The target is the head decoration protein from Enterobacteriaceae: MPTPYTQLLSGTQELVSTLACFASAGEIKARTPLMQNGAGLMVEWDGTPGKAVYLTISDINTATKNRAQVYKCGVFNIDEINWPDTADTFEKKVSAFVGSGISVQPLGQ

The starting nanobody, numbered sequentially along its chain, is: EVQLVESGGGVVQPGGSLRLSCVASRITSSRYAMAWYRQTPGNQRDWLATITGYGRLHYADSVKGRFTVSRDNAKNTVYLQMNSLRPEDTALYYCRDLYDDYWGQGTLVTVSS

Computed backbone of the complex, before any changes:
Amino acid sequence: MPTPYTQLLSGTQELVSTLACFASAGEIKARTPLMQNGAGLMVEWDGTPGKAVYLTISDINTATKNRAQVYKCGVFNIDEINWPDTADTFEKKVSAFVGSGISVQPLGQ
Amino acid sequence: EVQLVESGGGVVQPGGSLRLSCVASRITSSRYAMAWYRQTPGNQRDWLATITGYGRLHYADSVKGRFTVSRDNAKNTVYLQMNSLRPEDTALYYCRDLYDDYWGQGTLVTVSS
């Protein structure tokens, strides 16, 4: 049985942004993985596998803004992401976003 | 599950110094993020400084160079050293656990002649 048309095309994931609410906690640099804290607010991802949900688009001063657009979906170059020091292996980086709309991978070279 | 208690507030003259303490009932791992805020009546809480478990430090422009955040892991305590205090630094000062999102009850700092 051939795959239904919609399932066959589900591998074409577009870049999608959404508005996210942040804990007021200073600057977060562009292309930084984000997770929810205990109140559901965005903070920098702490390195826990599967907890990263968004990626920052630009530098955000969360001390002066509590909302900003973030990437929700997309396939990103793993080497362009501002990883925390605790994510020091390829495996930790790839595992960060599992279950989200974001995937990370090296460029084809 | 985490309780935060601030202390060290008081009355100080302009130009003076104070050190605030924030004691946590436990630190669950080396991966924590603790922040200091202040609030004057009728206003929102203003972020001042953040420290993470690996020593990343961030400061609001209004306090950079005057305030220093630090920690003592053996005592589960984060400190805010406040130097060159000004009357506009008068506020209720709070600490916050950013990852679990708990707040302390605050400690009052008054800078006055």

Every structure and every effect on binding described here is computed, not measured.

The first mutant, R56T, is about as likely to bind as the starting design, by the model. In the binder's CDR2, R56 forms a salt bridge with target E44, whereas the short, neutral threonine makes no lasting contact. Binder R31 gains a hydrogen bond to the backbone of target D46, which may compensate. The starting design remains the parent.

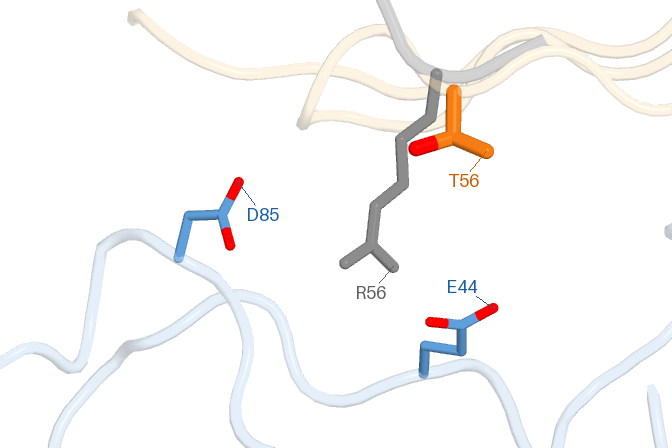
R56T near target E44 and D85, with the old side chain in gray, the new one in orange and target residues in blue. The close-ups each come from a single predicted structure, whose polar contacts are dashed; the text goes by what most predictions agree on, which may be fewer bonds.

H58Q, also in CDR2, has a large positive predicted effect. The histidine has no steady hold on the target, but glutamine lies against target G26 and hydrogen-bonds to the backbone of E27. Its flexible, amide-tipped side chain seems well suited to reaching this loop's main chain. This mutant becomes the parent.

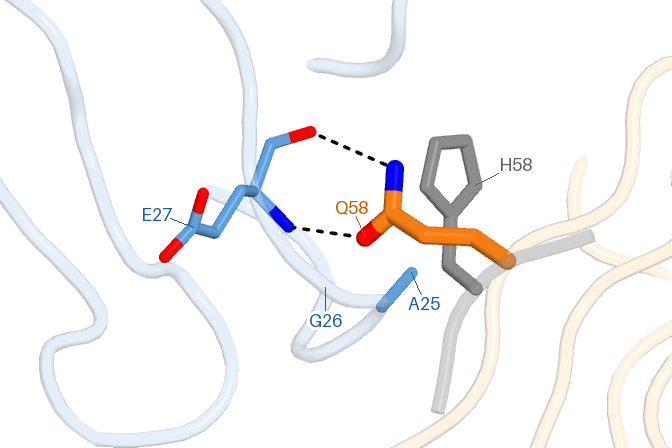
H58Q beside target A25, G26 and E27.

With D101H in CDR3, the model finds the nanobody far less likely to bind. The aspartate hydrogen-bonds to target N37 and nestles against N37, G38 and A39. Histidine keeps the latter two contacts and bonds to the G38 backbone, but loses N37. Binder Y99 also gains a bond to the target's E44 backbone. Those gains apparently cannot replace a compact carboxylate next to N37, and the parent stays.

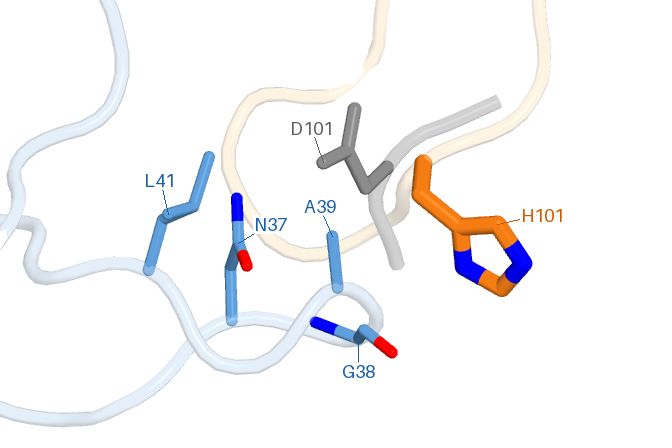
D101H with target N37, G38, A39 and L41.

For R31Y+L57T, the predicted effect is negative, so neither mutation is kept. In CDR1, R31 rests against target D46, a natural partner for its positive charge, while tyrosine only grazes D46 and T86. CDR2 position 57 makes no stable contact either way. Losing the arginine is a plausible cause, though the two changes are not tested separately.

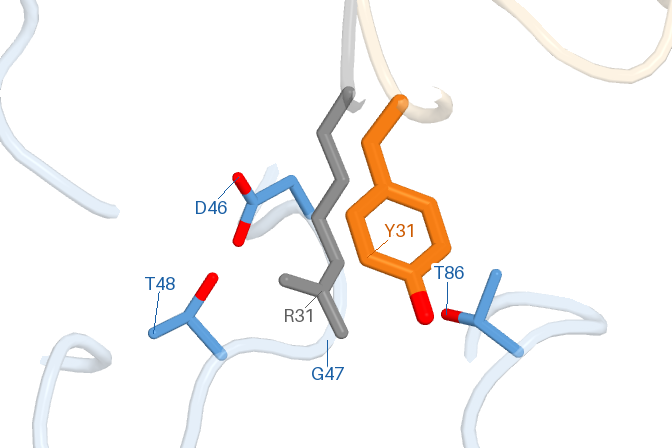
R31Y near target D46, T48 and T86.

T52Y+D100E is more likely to bind, by the model. In CDR2, tyrosine just reaches target A25 and E44, where threonine had no steady contact. In CDR3, either acid at position 100 merely brushes target G38. Such light contacts do little to explain the gain, but both mutations go into the new parent.

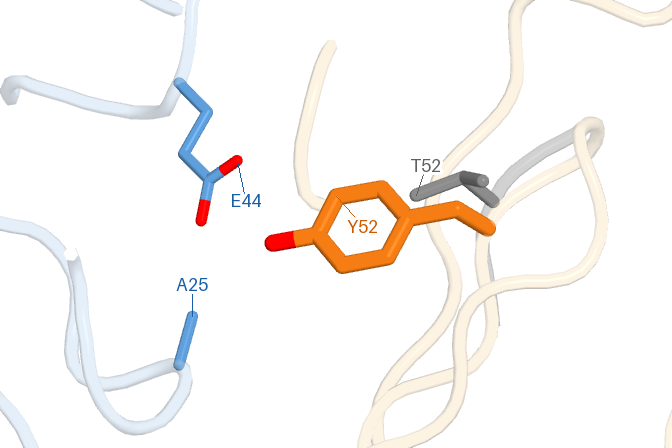
T52Y near target A25 and E44.

The predicted effect of the CDR3 pair R96K+Y99A is strongly negative, and the model can no longer place the binder with confidence. In the parent, R96 skims target A23, S24, N37 and L41. Y99 lies across target M35, V43 and D46, with a backbone-to-backbone hydrogen bond to G38. Alanine removes most of that side chain, but the lysine could share the blame. Both are dropped.

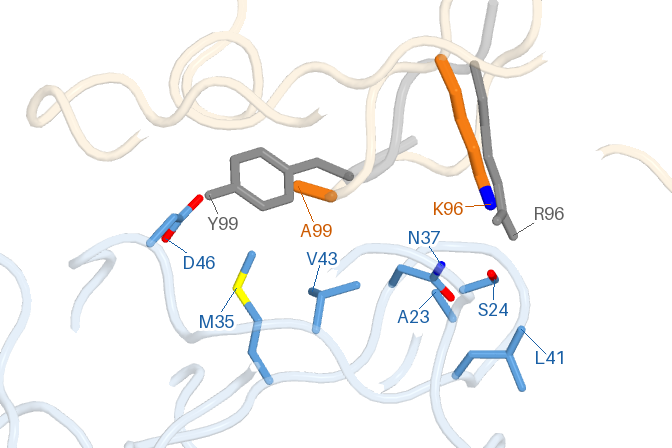
R96K+Y99A, with target residues including M35, N37, V43 and D46.

D101W makes binding far less likely in the model and is also discarded. Tryptophan touches target A23, A39 and L41, but gives up the aspartate's hydrogen bond to N37 and its contact with G38. As with histidine, a ring seems a poor substitute for a small acid, even when it finds hydrophobic neighbors.

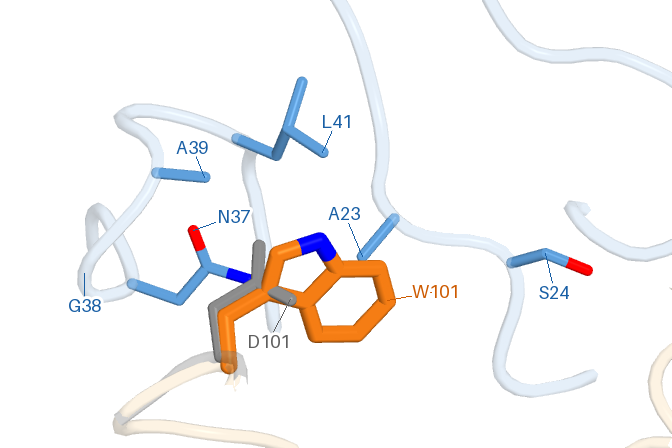
D101W among target A23, N37, G38, A39 and L41.

Q58K+D101F has a large negative predicted effect. Lysine keeps the bond to the target's E27 backbone and adds a salt bridge to E44, but loses glutamine's snug fit against G26 and E27. Phenylalanine touches target G38 and A39 while losing N37. The earlier substitutions at 101 make phenylalanine the likelier culprit, leaving lysine's own effect unknown. The parent is retained.

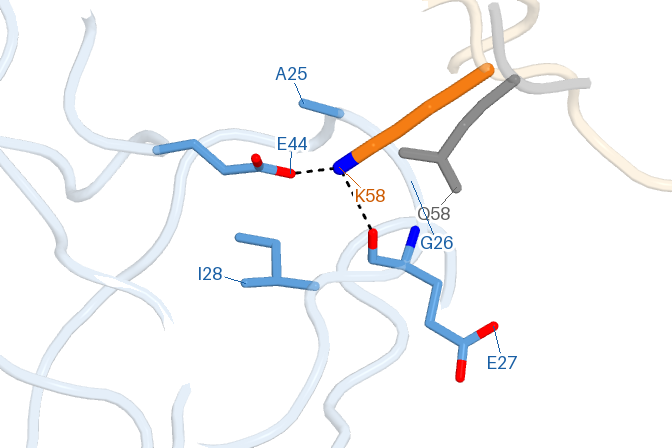
Q58K near target G26, E27 and E44.

Y52W leaves the predicted chance of binding essentially unchanged. The larger ring settles onto target A25, V43 and E44, going beyond tyrosine's glancing touch. Meanwhile, binder R31 loses a hydrogen bond to target T48, binder Q58 loses some contact with E27, and binder D101 leaves G38. The gains and losses may cancel, and tyrosine stays.

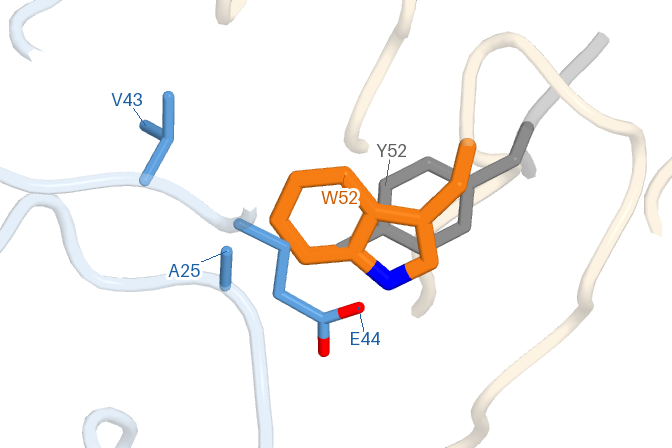
Y52W with target A25, V43 and E44.

The model rates G53L, in CDR2, as more likely to bind, and it becomes the parent. Neither glycine nor leucine makes steady contact, so the effect is presumably indirect, perhaps through a less flexible loop. Binder Y32 now meets target D46, binder L98 reaches V43, and binder Y99 bonds to the E44 backbone. In exchange, the binder's R31 and T50 lose hydrogen bonds to target T48 and A25, and its W47 leaves S24.

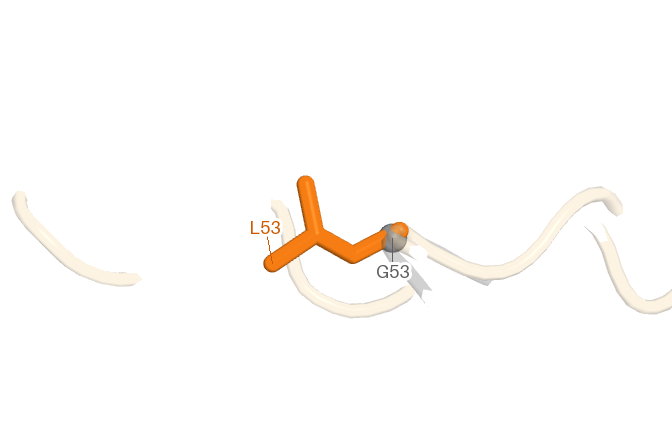
G53L, with no target residue close enough to be drawn.

Reverting position 100 with E100D has a neutral predicted effect, so E100 stays. Both acids only graze target G38. This suggests that T52Y supplied the earlier double mutant's gain, although the parent has changed since then.

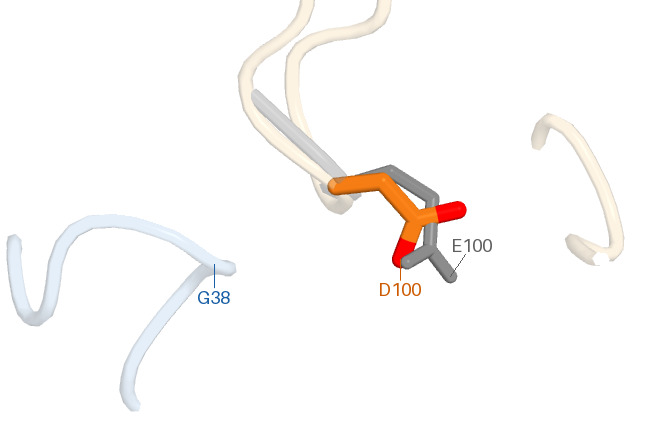
E100D beside target G38.

L98Y+Y99E is far less likely to bind, by the model, which finds no reliable placement for it. In the parent's CDR3, L98 contacts target A25 and V43 and bonds to N37 through its backbone, while Y99 covers target M35, V43, E44 and D46. Tyrosine might crowd the leucine's site, or glutamate might be repelled by the target's acids. This mutant cannot distinguish the two and is set aside.

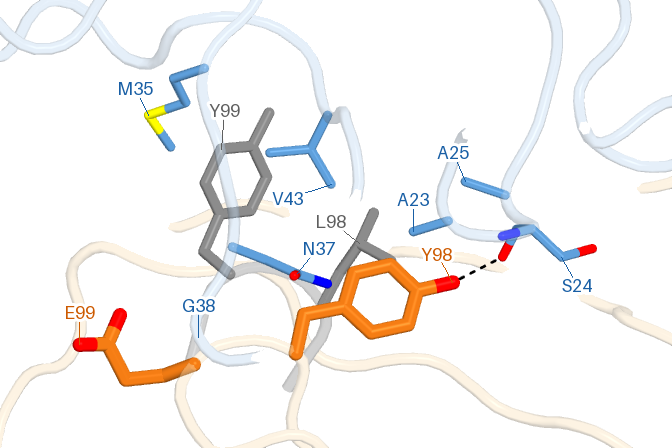
L98Y+Y99E, with target residues including A25, M35, N37 and V43.

Y99Q makes no appreciable predicted difference. Glutamine loses the ring's surface contacts but keeps the hydrogen bonds to the target's G38 and E44 backbones. Binder L98 lets go of target V43, while in CDR1, S30 bonds to target D46 and Y32 reaches target P84 and T86. The ring therefore looks replaceable, perhaps because those backbone bonds survive. The parent keeps Y99.

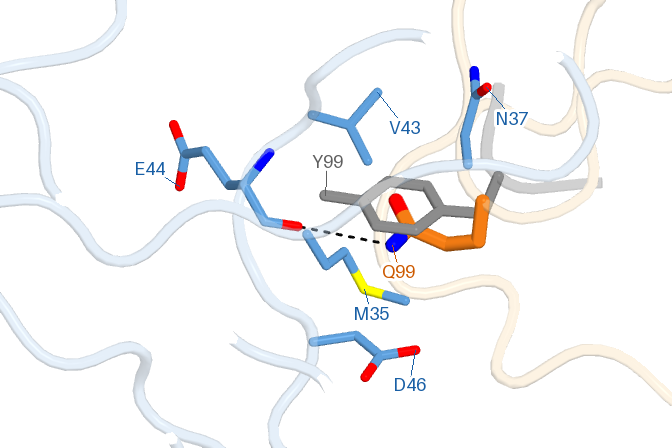
Y99Q near target M35, V43, E44 and D46.

With Y54R in CDR2, the model sees binding as about equally likely. Tyrosine leans on target T86. Arginine preserves that contact, extends it to D85 and hydrogen-bonds to the D85 backbone. The additions bring no clear benefit, so Y54 remains.

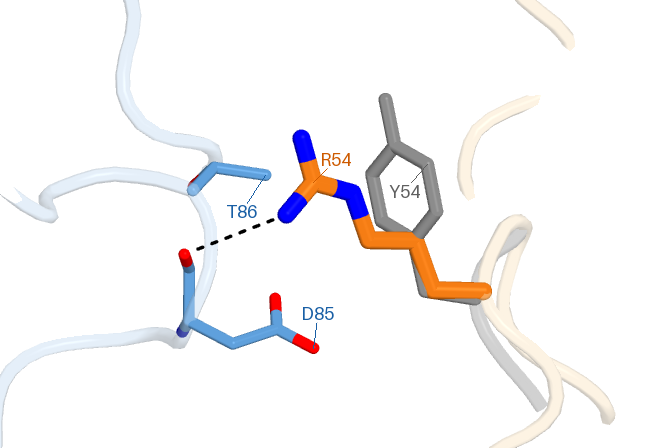
Y54R beside target D85 and T86.

The predicted effect of L98I is likewise neutral, and it is not adopted. Isoleucine retains the contact with target A25 and the backbone bond to N37, but misses V43. In the framework, binder Y37 and W47 gain contact with target S24, and binder T50 recovers its bond to A25. Either branched hydrophobic side chain seems to fit.

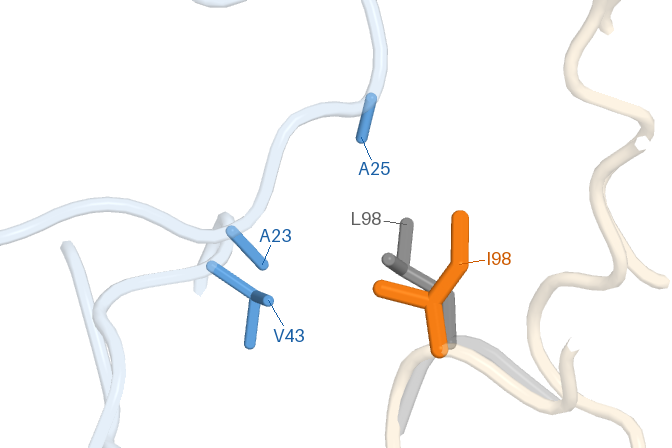
L98I with target A23, A25 and V43.

R96V+L98N is less likely to bind, by the model. Valine loses arginine's light contacts with target A23, S24, N37 and L41. Asparagine keeps the backbone bond to target N37 but abandons A25 and V43, and binder D101 also loses contact with N37. A polar residue on a hydrophobic patch could explain the decline, as could the missing arginine. The parent stands.

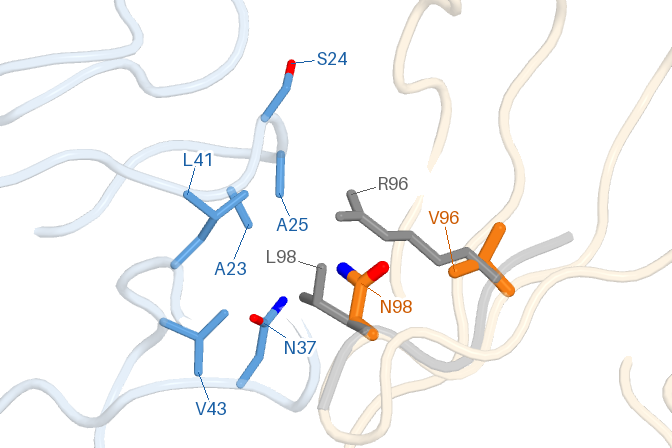
R96V+L98N, with target residues including S24, A25, N37 and V43.

The best design carries T52Y+G53L+H58Q+D100E. By the model, it is far more likely to bind than the start, and its interface is confidently predicted: EVQLVESGGGVVQPGGSLRLSCVASRITSSRYAMAWYRQTPGNQRDWLATIYLYGRLQYADSVKGRFTVSRDNAKNTVYLQMNSLRPEDTALYYCRDLYEDYWGQGTLVTVSS

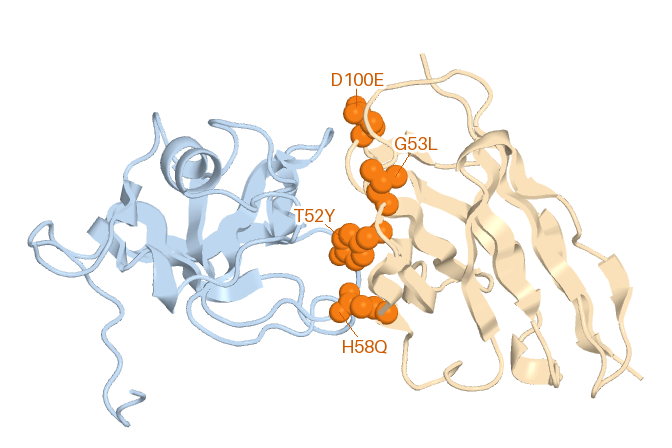
The final complex, with the target in pale blue, the binder in pale orange and the changed side chains as orange spheres.

For this target, the predictions favor a binder that grips the loop from S24 to E27 with framework Y37 and W47 plus a glutamine at 58. They also favor a CDR3 anchored around target N37 and G38: leucine or isoleucine at 98 against A25, tyrosine or glutamine at 99 bonding to the target backbone, and aspartate at 101. That aspartate's bond to N37 is absent from the final model, so its size or charge may matter too.

In CDR2, an aromatic at 52 and leucine at 53 are favored, while the binder's 54, 56 and 100 tolerate the swaps tried. The clearest thing to avoid is a ring at 101. The predictions also counsel caution in replacing binder R31 or R96, or in putting tyrosine or asparagine at 98 or alanine or glutamate at 99, though those changes were tested only in pairs.